Mutations in a nanobody designed against a Chloroflexota acyl carrier protein

Target sequence: MNGASILETTDTQITDKVRDVLAATFNVDASEVSPELEFGDLPQWDSMGHMDVMMALEESFGFEINAETISDLTSIALIVEHVNRKK

Starting nanobody: EVQLVESGGGLVQPGGSLRLSCAASGFDEVVEFRAWFRQAPGKEREFVAESHESGREKYGASVVGRFTMSRDDSKNTVYLQMNSLRAEDTAVYYCAAVDEEDEHHFSIYWGQGTLVTVSS

Co-folded model of the target and the binder:
């Protein structure tokens, strides 16, 4: 039986949610947002796009936009790690 | 050396207005992305406003409709017009500039902050 559970919190599921947030923010298909994506890998992820990402992540995951998060969260892997730390 | 210098903070009564300025110097080019943040005592730094030279502006939910950001690119200066001030707006206000060094690297610069106190 494949049960959907609110306790299902694997890195893959968080990674997929982060990828979806970025894809929506950049207005691209999720297939263009690889789990290894970093700042600058897409033309949409520039300094302006980065602030769009941070605001969307704040909305989706509730973490703060501040000097540390803006500077540190420059890849999907780092974003996922940060989301995991906030739990 | 890159510097951001905020000014215009002070003591104001609830319902009052203040205008903050942030002058940028030491950048090789006009800084395209400018923002304001604030930090109230005992709280984390909060996003207030951003302006990009393309004309894009965004505001934090707690200040939208009351604060307006503007730019003077000839002076590499941004302003924050704060109206209808409330006690909850009491904070140190910081400006920020995002300088994109190349396609994969950026630097964020912060000013030293200017204190705004809203108190009767």
């Amino acid at each position: 039986m494949n049960g959907a559970s609110i306790l299902e919190t694997t890195d893959t599921q968080i990674t997929d949610k982060v990828r979806d947030v970025l894809a929506a923010t950049f207005n691209v298909d999720a297939s263009e947002v690889s789990p290894e994506l970093e700042f600058g890998d897409l033309p949409q992820w520039d300094s302006m796009g980065h602030m769009d990402v941070m605001m969307a992540l704040e909305e989706s995951f509730g973490f703060e936009i501040n000097a540390e998060t803006i500077s540190d969260l420059t890849s999907i892997a780092l974003i996922v790690e940060h989301v995991n730390r906030k739990k | 050396e890159v510097q951001l210098v905020e000014s215009g903070g002070g003591l104001v009564q609830p319902g009052g207005s203040l205008r903050l300025s942030c002058a940028a110097s030491g950048f090789d080019e006009v800084v395209e992305f400018r923002a304001w943040f604030r930090q109230a005592p005992g709280k984390e730094r909060e996003f207030v406003a951003e302006s990009h030279e393309s004309g894009r502006e965004k505001y934090g939910a707690s200040v939208v409709g009351r604060f307006t950001m503007s730019r003077d690119d000839s002076k590499n200066t941004v302003y924050l017009q704060m109206n209808s001030l409330r006690a909850e707006d009491t904070a140190v206000y910081y400006c920020a500039a995002v300088d994109e060094e190349d396609e994969h690297h950026f630097s964020i610069y912060w000013g030293q902050g200017t204190l705004v106190t809203v108190s009767s």

The site lay on the target's helices and adjoining loops, where hydrophobic F39, M48, M51, M55 and I70 sat beside acidic D46 and D52. The nanobody met it with all three CDRs and several framework residues. Numbering is sequential along each chain, not an antibody scheme.

All structures and outcomes were computed, not measured, with effects inferred by comparing predicted interfaces. Every mutation was in the binder, and each mutant was built from and compared with the incumbent, the best design so far.

R56F/E103L/H104S: predicted binding deteriorated versus the starting design. In CDR2, R56 had lain against target M48 and formed a salt bridge with target D52, which phenylalanine cannot do. In CDR3, H104 had rested on target G40, while E103 made little contact. The model could not place the mutant reliably, so the lost charge pairing was only a possible cause.

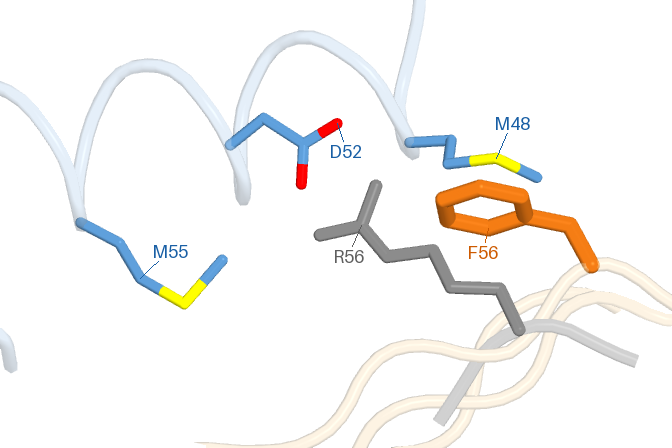
R56F near target M48, D52 and M55, with the old side chain gray, the new one orange and target residues blue. Here and below, any dashes link polar atoms that lie close in one sampled model; a bond that most other predictions lack is treated as absent in the text.

Relative to the incumbent, K58G/F106I/I108A greatly strengthened the predicted association and was carried forward. In CDR3, I106 kept the phenylalanine's contacts with target F39, H50, I70 and T74, and A108 reached target A67 as well as I70. Binder residues 58 and 56 both lost their salt bridges to target D52, but binder H52 gained a hydrogen bond to target S47. Smaller side chains may have let the nanobody settle closer, though no mutation could be credited alone.

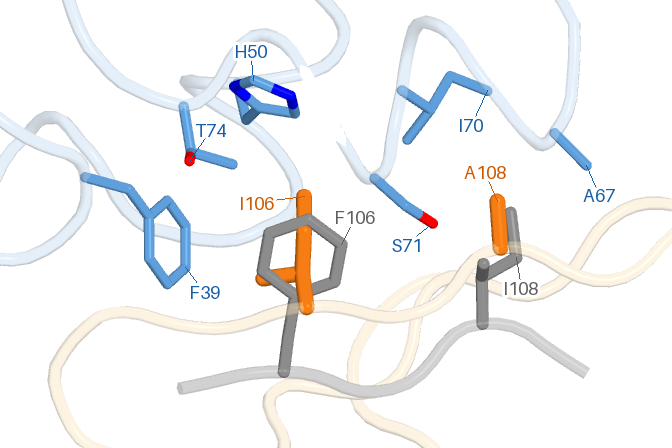
F106I and I108A beside target F39, H50, A67 and I70.

For I106H/S107L/A108Y, the predicted effect on binding was strongly unfavorable, and no dependable complex emerged. Histidine brought polarity to the largely hydrophobic patch around target F39 and I70, and tyrosine may have been too bulky beside target A67. Binder S107 had only grazed target S71.

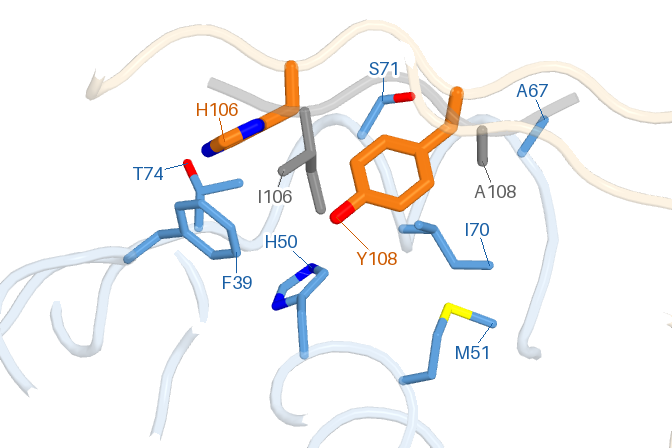
A108Y and I106H with target F39, H50, A67 and I70.

R56G/H105R/A108V: modelled binding fell sharply, and the binder's position became uncertain. In the incumbent, R56 paired with target D46 and lay on target M48, and glycine could do neither. Valine added bulk against target A67 and I70, whereas binder H105 had been marginal to the interface.

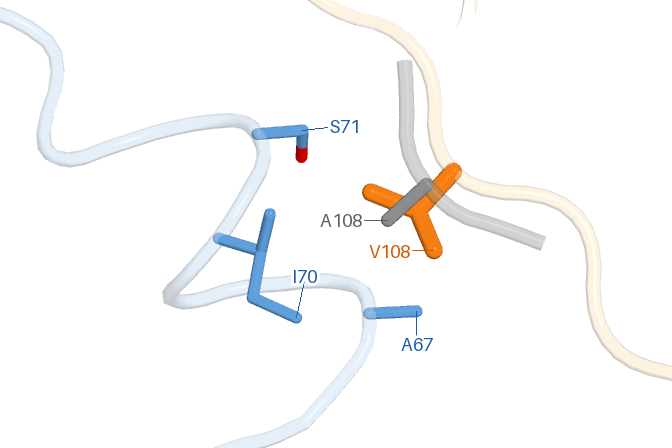
A108V next to target A67, I70 and S71.

Compared with the incumbent, H52S/R56G/S107V greatly weakened the predicted association. Binder H52 lost its hydrogen bond to target S47, the salt bridge to target D46 disappeared, and both shortened CDR2 residues only brushed target M48. V107 stayed peripheral, so the stripping of CDR2 contacts was the likelier explanation.

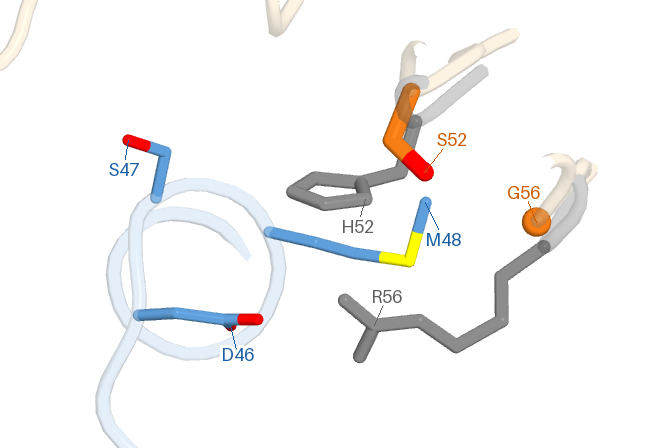
H52S and R56G near target D46, S47 and M48.

The computed effect of E32T/H104N/I106T on binding was unfavorable. T32 in CDR1 gained a hydrogen bond to target S47, and N104 preserved the histidine's bond to the backbone of target F39. T106, however, held on to target F39 while losing H50, I70 and T74. The added hydrogen bonding apparently did not repay the lost packing.

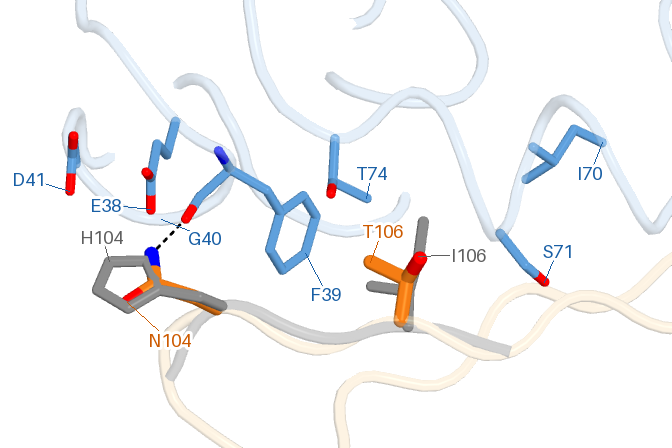
I106T and H104N with target F39, G40, I70 and T74.

R56G/I106F/A108V: predicted binding deteriorated steeply, with no trustworthy pose. The mutant again gave up the salt bridge to target D46, and it enlarged both CDR3 residues facing target I70. Phenylalanine had occupied position 106 in the starting complex, so it could not be blamed alone.

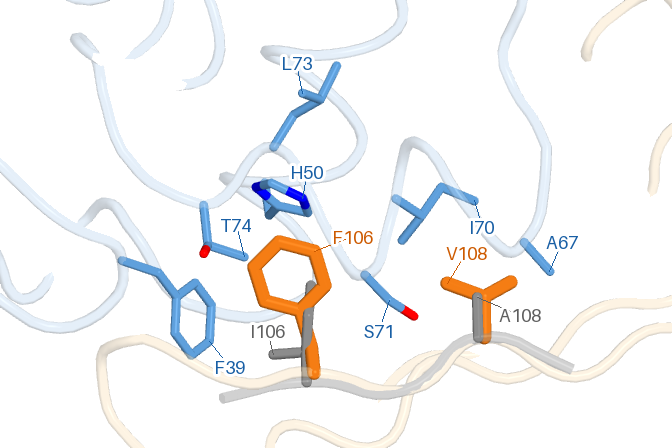
I106F and A108V, overlaid on the earlier design's pose, near target F39, H50, A67 and I70.

Relative to the incumbent, E50R/I106K/S107W left the modelled association much weaker and the pose unresolved. Binder E50 had sat on target M48, close to the like charge of target D52, so arginine was chemically plausible there. Any benefit may have been masked by lysine putting a charge against target F39 and I70, or by the bulk of W107.

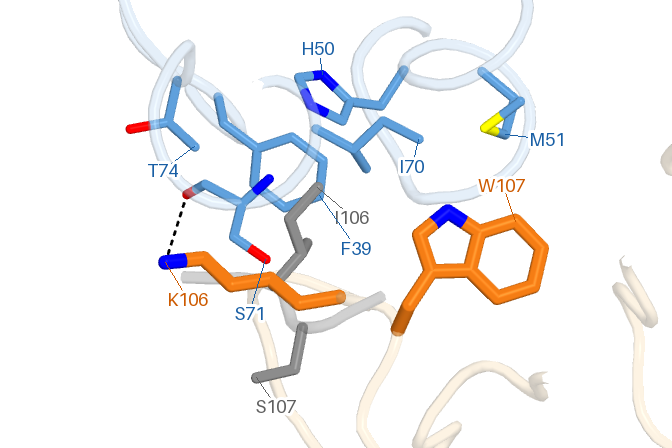
I106K and S107W beside target F39, H50, I70 and S71.

For E32D/V98L/H105G, the predicted effect on binding was favorable, and this mutant became the incumbent. L98 in CDR3 retained the valine's contacts with target S47 and M51 and extended to target I70, while binder I106 traded target T74 for S47. D32 and G105 remained at the fringe. The longer aliphatic side chain probably filled the space between the target's helices better, although it was not tested alone.

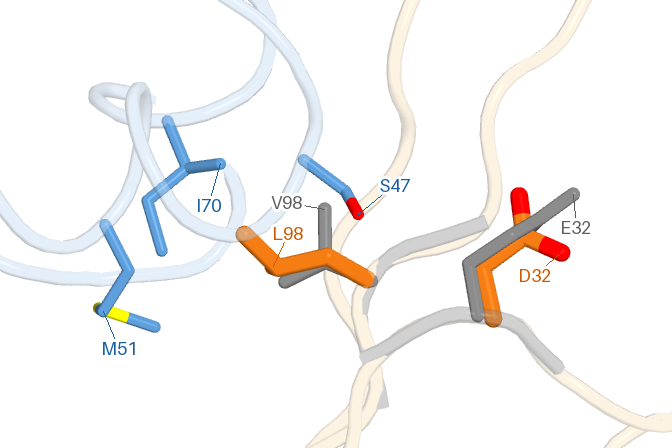
V98L and E32D with target S47, M51 and I70.

F33L/E100V/D102G: modelled binding improved over the incumbent, and these mutations were also kept. L33 in CDR1 covered target S47, M48 and M51, as phenylalanine had. V100 stayed on target F39 but gave up the glutamate's contact and backbone hydrogen bond with target S47, and binder L98 also left S47. Position 102 had no stable contact before or after. The contacts did not explain the gain, but shedding negative charge may have helped against an acidic target.

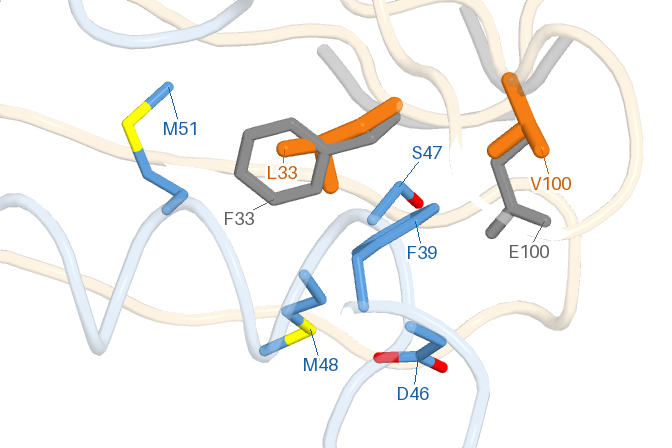
F33L and E100V near target F39, S47, M48 and M51.

Against the new incumbent, E50N/R56I/E57T weakened the predicted association. N50 removed the like-charge pairing with target D52 but drew back from target M48, and T57 lost what little contact the glutamate had. I56 still rested on target M48 yet could not pair with D46, suggesting that hydrophobic contact alone did not replace arginine.

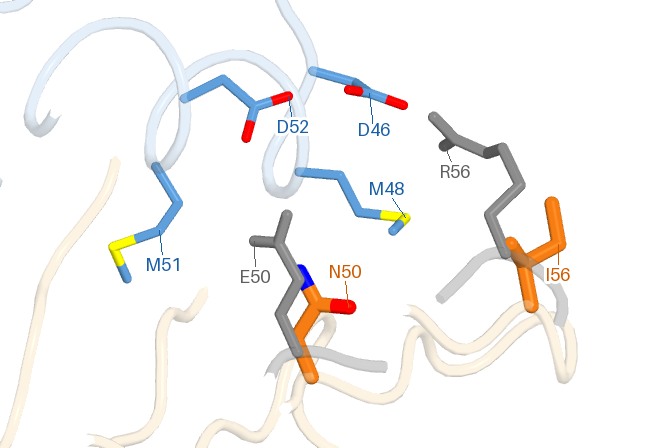
E50N and R56I beside target D46, M48 and D52.

The computed effect of G105S/I106A/A108E on binding was strongly unfavorable. A106 kept only target F39, letting go of S47, H50 and I70, and binder L98 shifted from target M51 and I70 to S47 and H50. E108 reached target S71 but set a carboxylate against A67 and I70, while binder S105 stayed marginal. The hydrophobic core of the interface seemed to have been both hollowed out and made more polar.

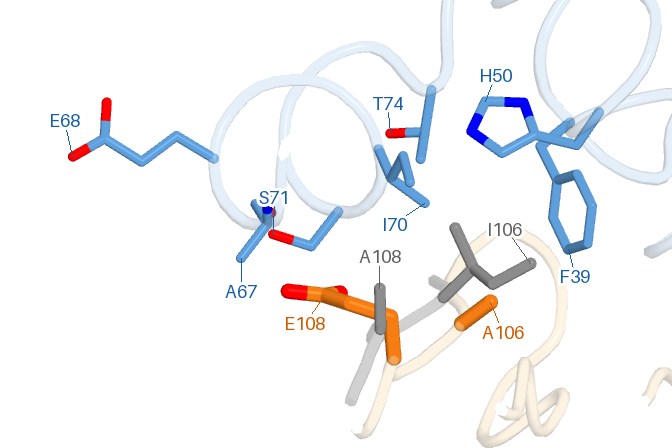
I106A and A108E with target F39, H50, A67 and I70.

D32N/E50Y/G58E: predicted binding dropped far below that of the incumbent. Y50 spread across target M48, M51, D52 and M55 and hydrogen-bonded to D52, but binder R56 lost its salt bridge to target D46. Binder E58 found no steady partner, and N32 stayed peripheral. The lost bridge, or a new acid near an acidic surface, may have outweighed the tyrosine's broader contact.

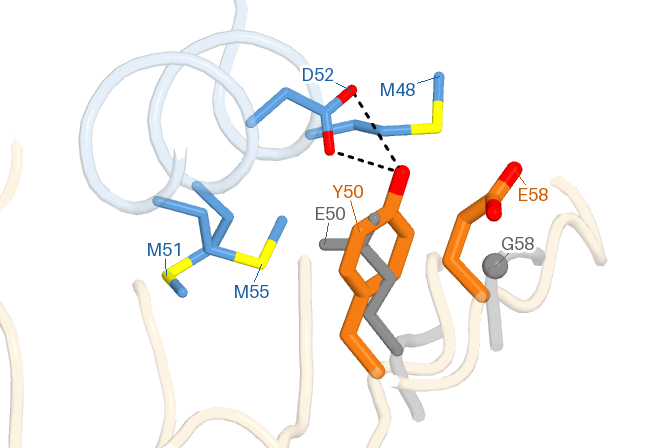
E50Y and G58E near target M48, M51, D52 and M55.

Relative to the incumbent, D32N/E57S/I106P greatly weakened the modelled association, leaving no credible pose. Binder positions 32 and 57 had hardly met the target, whereas I106 had nestled among target F39, S47, H50 and I70. Proline, shorter and restrictive to the backbone, was therefore the main suspect.

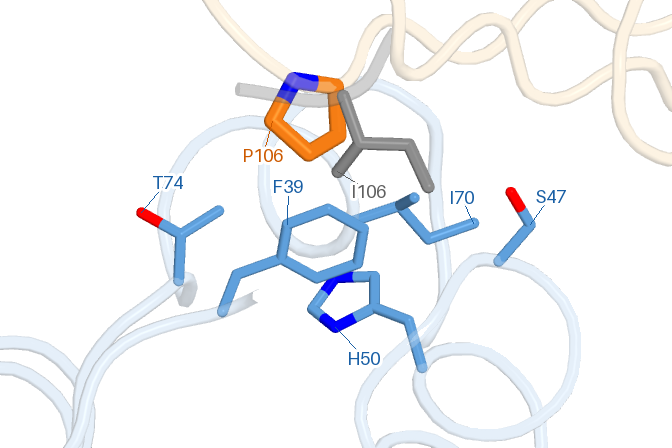
I106P among target F39, S47, H50 and I70.

For R56L/E57D/L98P, the predicted effect on binding was strongly unfavorable, and the complex could not be modelled with confidence. Leucine could not pair with target D46, and proline replaced the side chain spanning target M51 and I70, possibly distorting the base of CDR3. Either could have mattered more than shortening the peripheral binder E57.

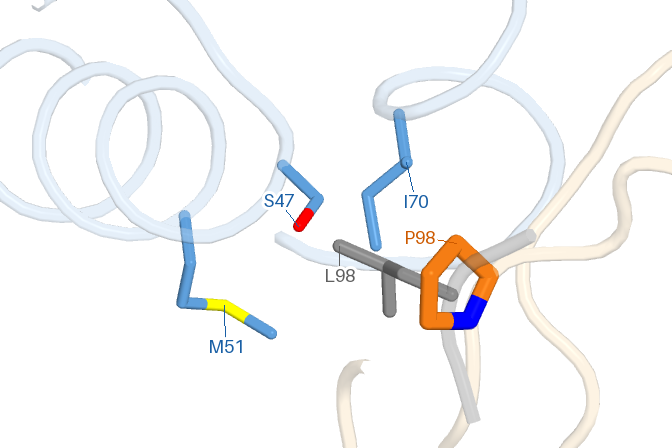
L98P, overlaid on the earlier design's pose, near target S47, M51 and I70.

E50Y/H52K/R56Y: computed binding deteriorated severely, again without a reliable pose. All three original CDR2 residues had lain against target M48, with polar links from binder H52 to target S47 and from binder R56 to target D46. Lysine kept a positive charge in the loop, but the new side chains presumably could not reproduce that arrangement.

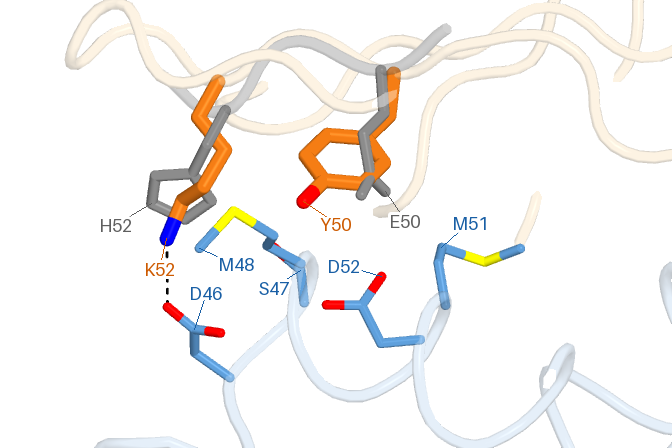
H52K and E50Y beside target D46, S47, M48 and D52.

Compared with the incumbent, L33V/G58N/G105Q weakened the predicted association. V33 still touched target S47 and M48 but no longer M51, and binder I106 lost target I70. N58 and Q105 only skimmed the target. Valine was probably too short for a contact that leucine and phenylalanine had both made.

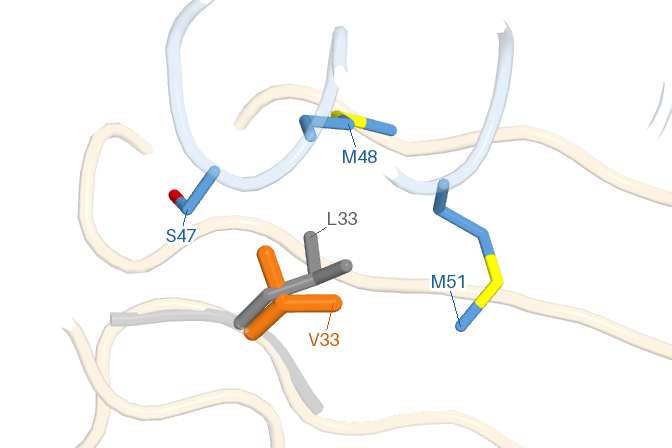
L33V with target S47, M48 and M51.

The modelled effect of A35Q/R56H/I106S on binding was strongly unfavorable, with no convincing placement of the binder. Glutamine introduced a larger polar group where alanine had just reached target M51, histidine was a poor substitute in the salt bridge to target D46, and serine offered little to target F39 and I70. Their contributions could not be separated.

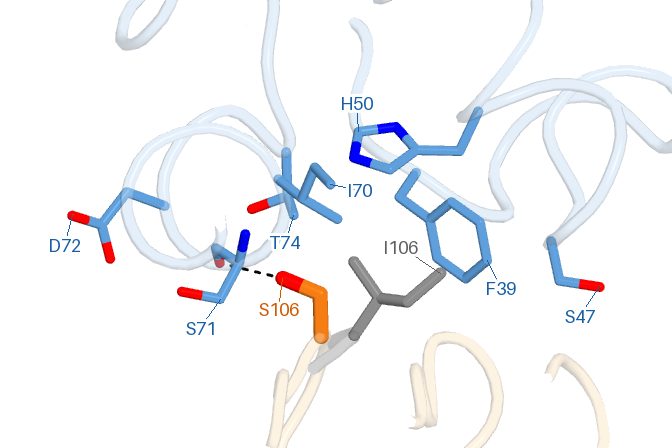
I106S near target F39, S47, H50 and I70.

The best design overall combined K58G/F106I/I108A, E32D/V98L/H105G and F33L/E100V/D102G. Its interface was modelled with confidence, and its predicted binding was far better than that of the starting nanobody.

Final sequence: EVQLVESGGGLVQPGGSLRLSCAASGFDEVVDLRAWFRQAPGKEREFVAESHESGREGYGASVVGRFTMSRDDSKNTVYLQMNSLRAEDTAVYYCAALDVEGEHGISAYWGQGTLVTVSS

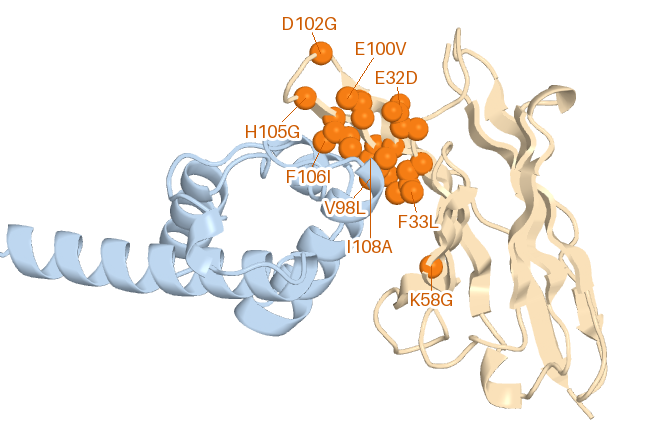
The whole final complex, with the target pale blue, the binder pale orange and side chains that differ from the start as orange spheres.

The predictions favored medium-sized aliphatic side chains on the target's hydrophobic surface: binder L33 over target M48 and M51, L98 between target M51 and I70, I106 among target F39, H50 and I70, and V100 on target F39. Beside target A67, they favored a small alanine at binder position 108. Framework F37 and F47 covered target M51 and M55 but were never varied.

Around that core, the favored designs kept binder R56 paired with target D46, binder H52 hydrogen-bonded to target S47, and binder H104 bonded to the backbone of target F39. They also carried glycine at binder positions 58, 102 and 105. The predictions disfavored mutants that replaced binder R56 or H52, put small, polar or charged residues at 106, introduced proline at 98 or 106, or enlarged A108. Since mutations always came in groups, these preferences remained inferences about individual positions.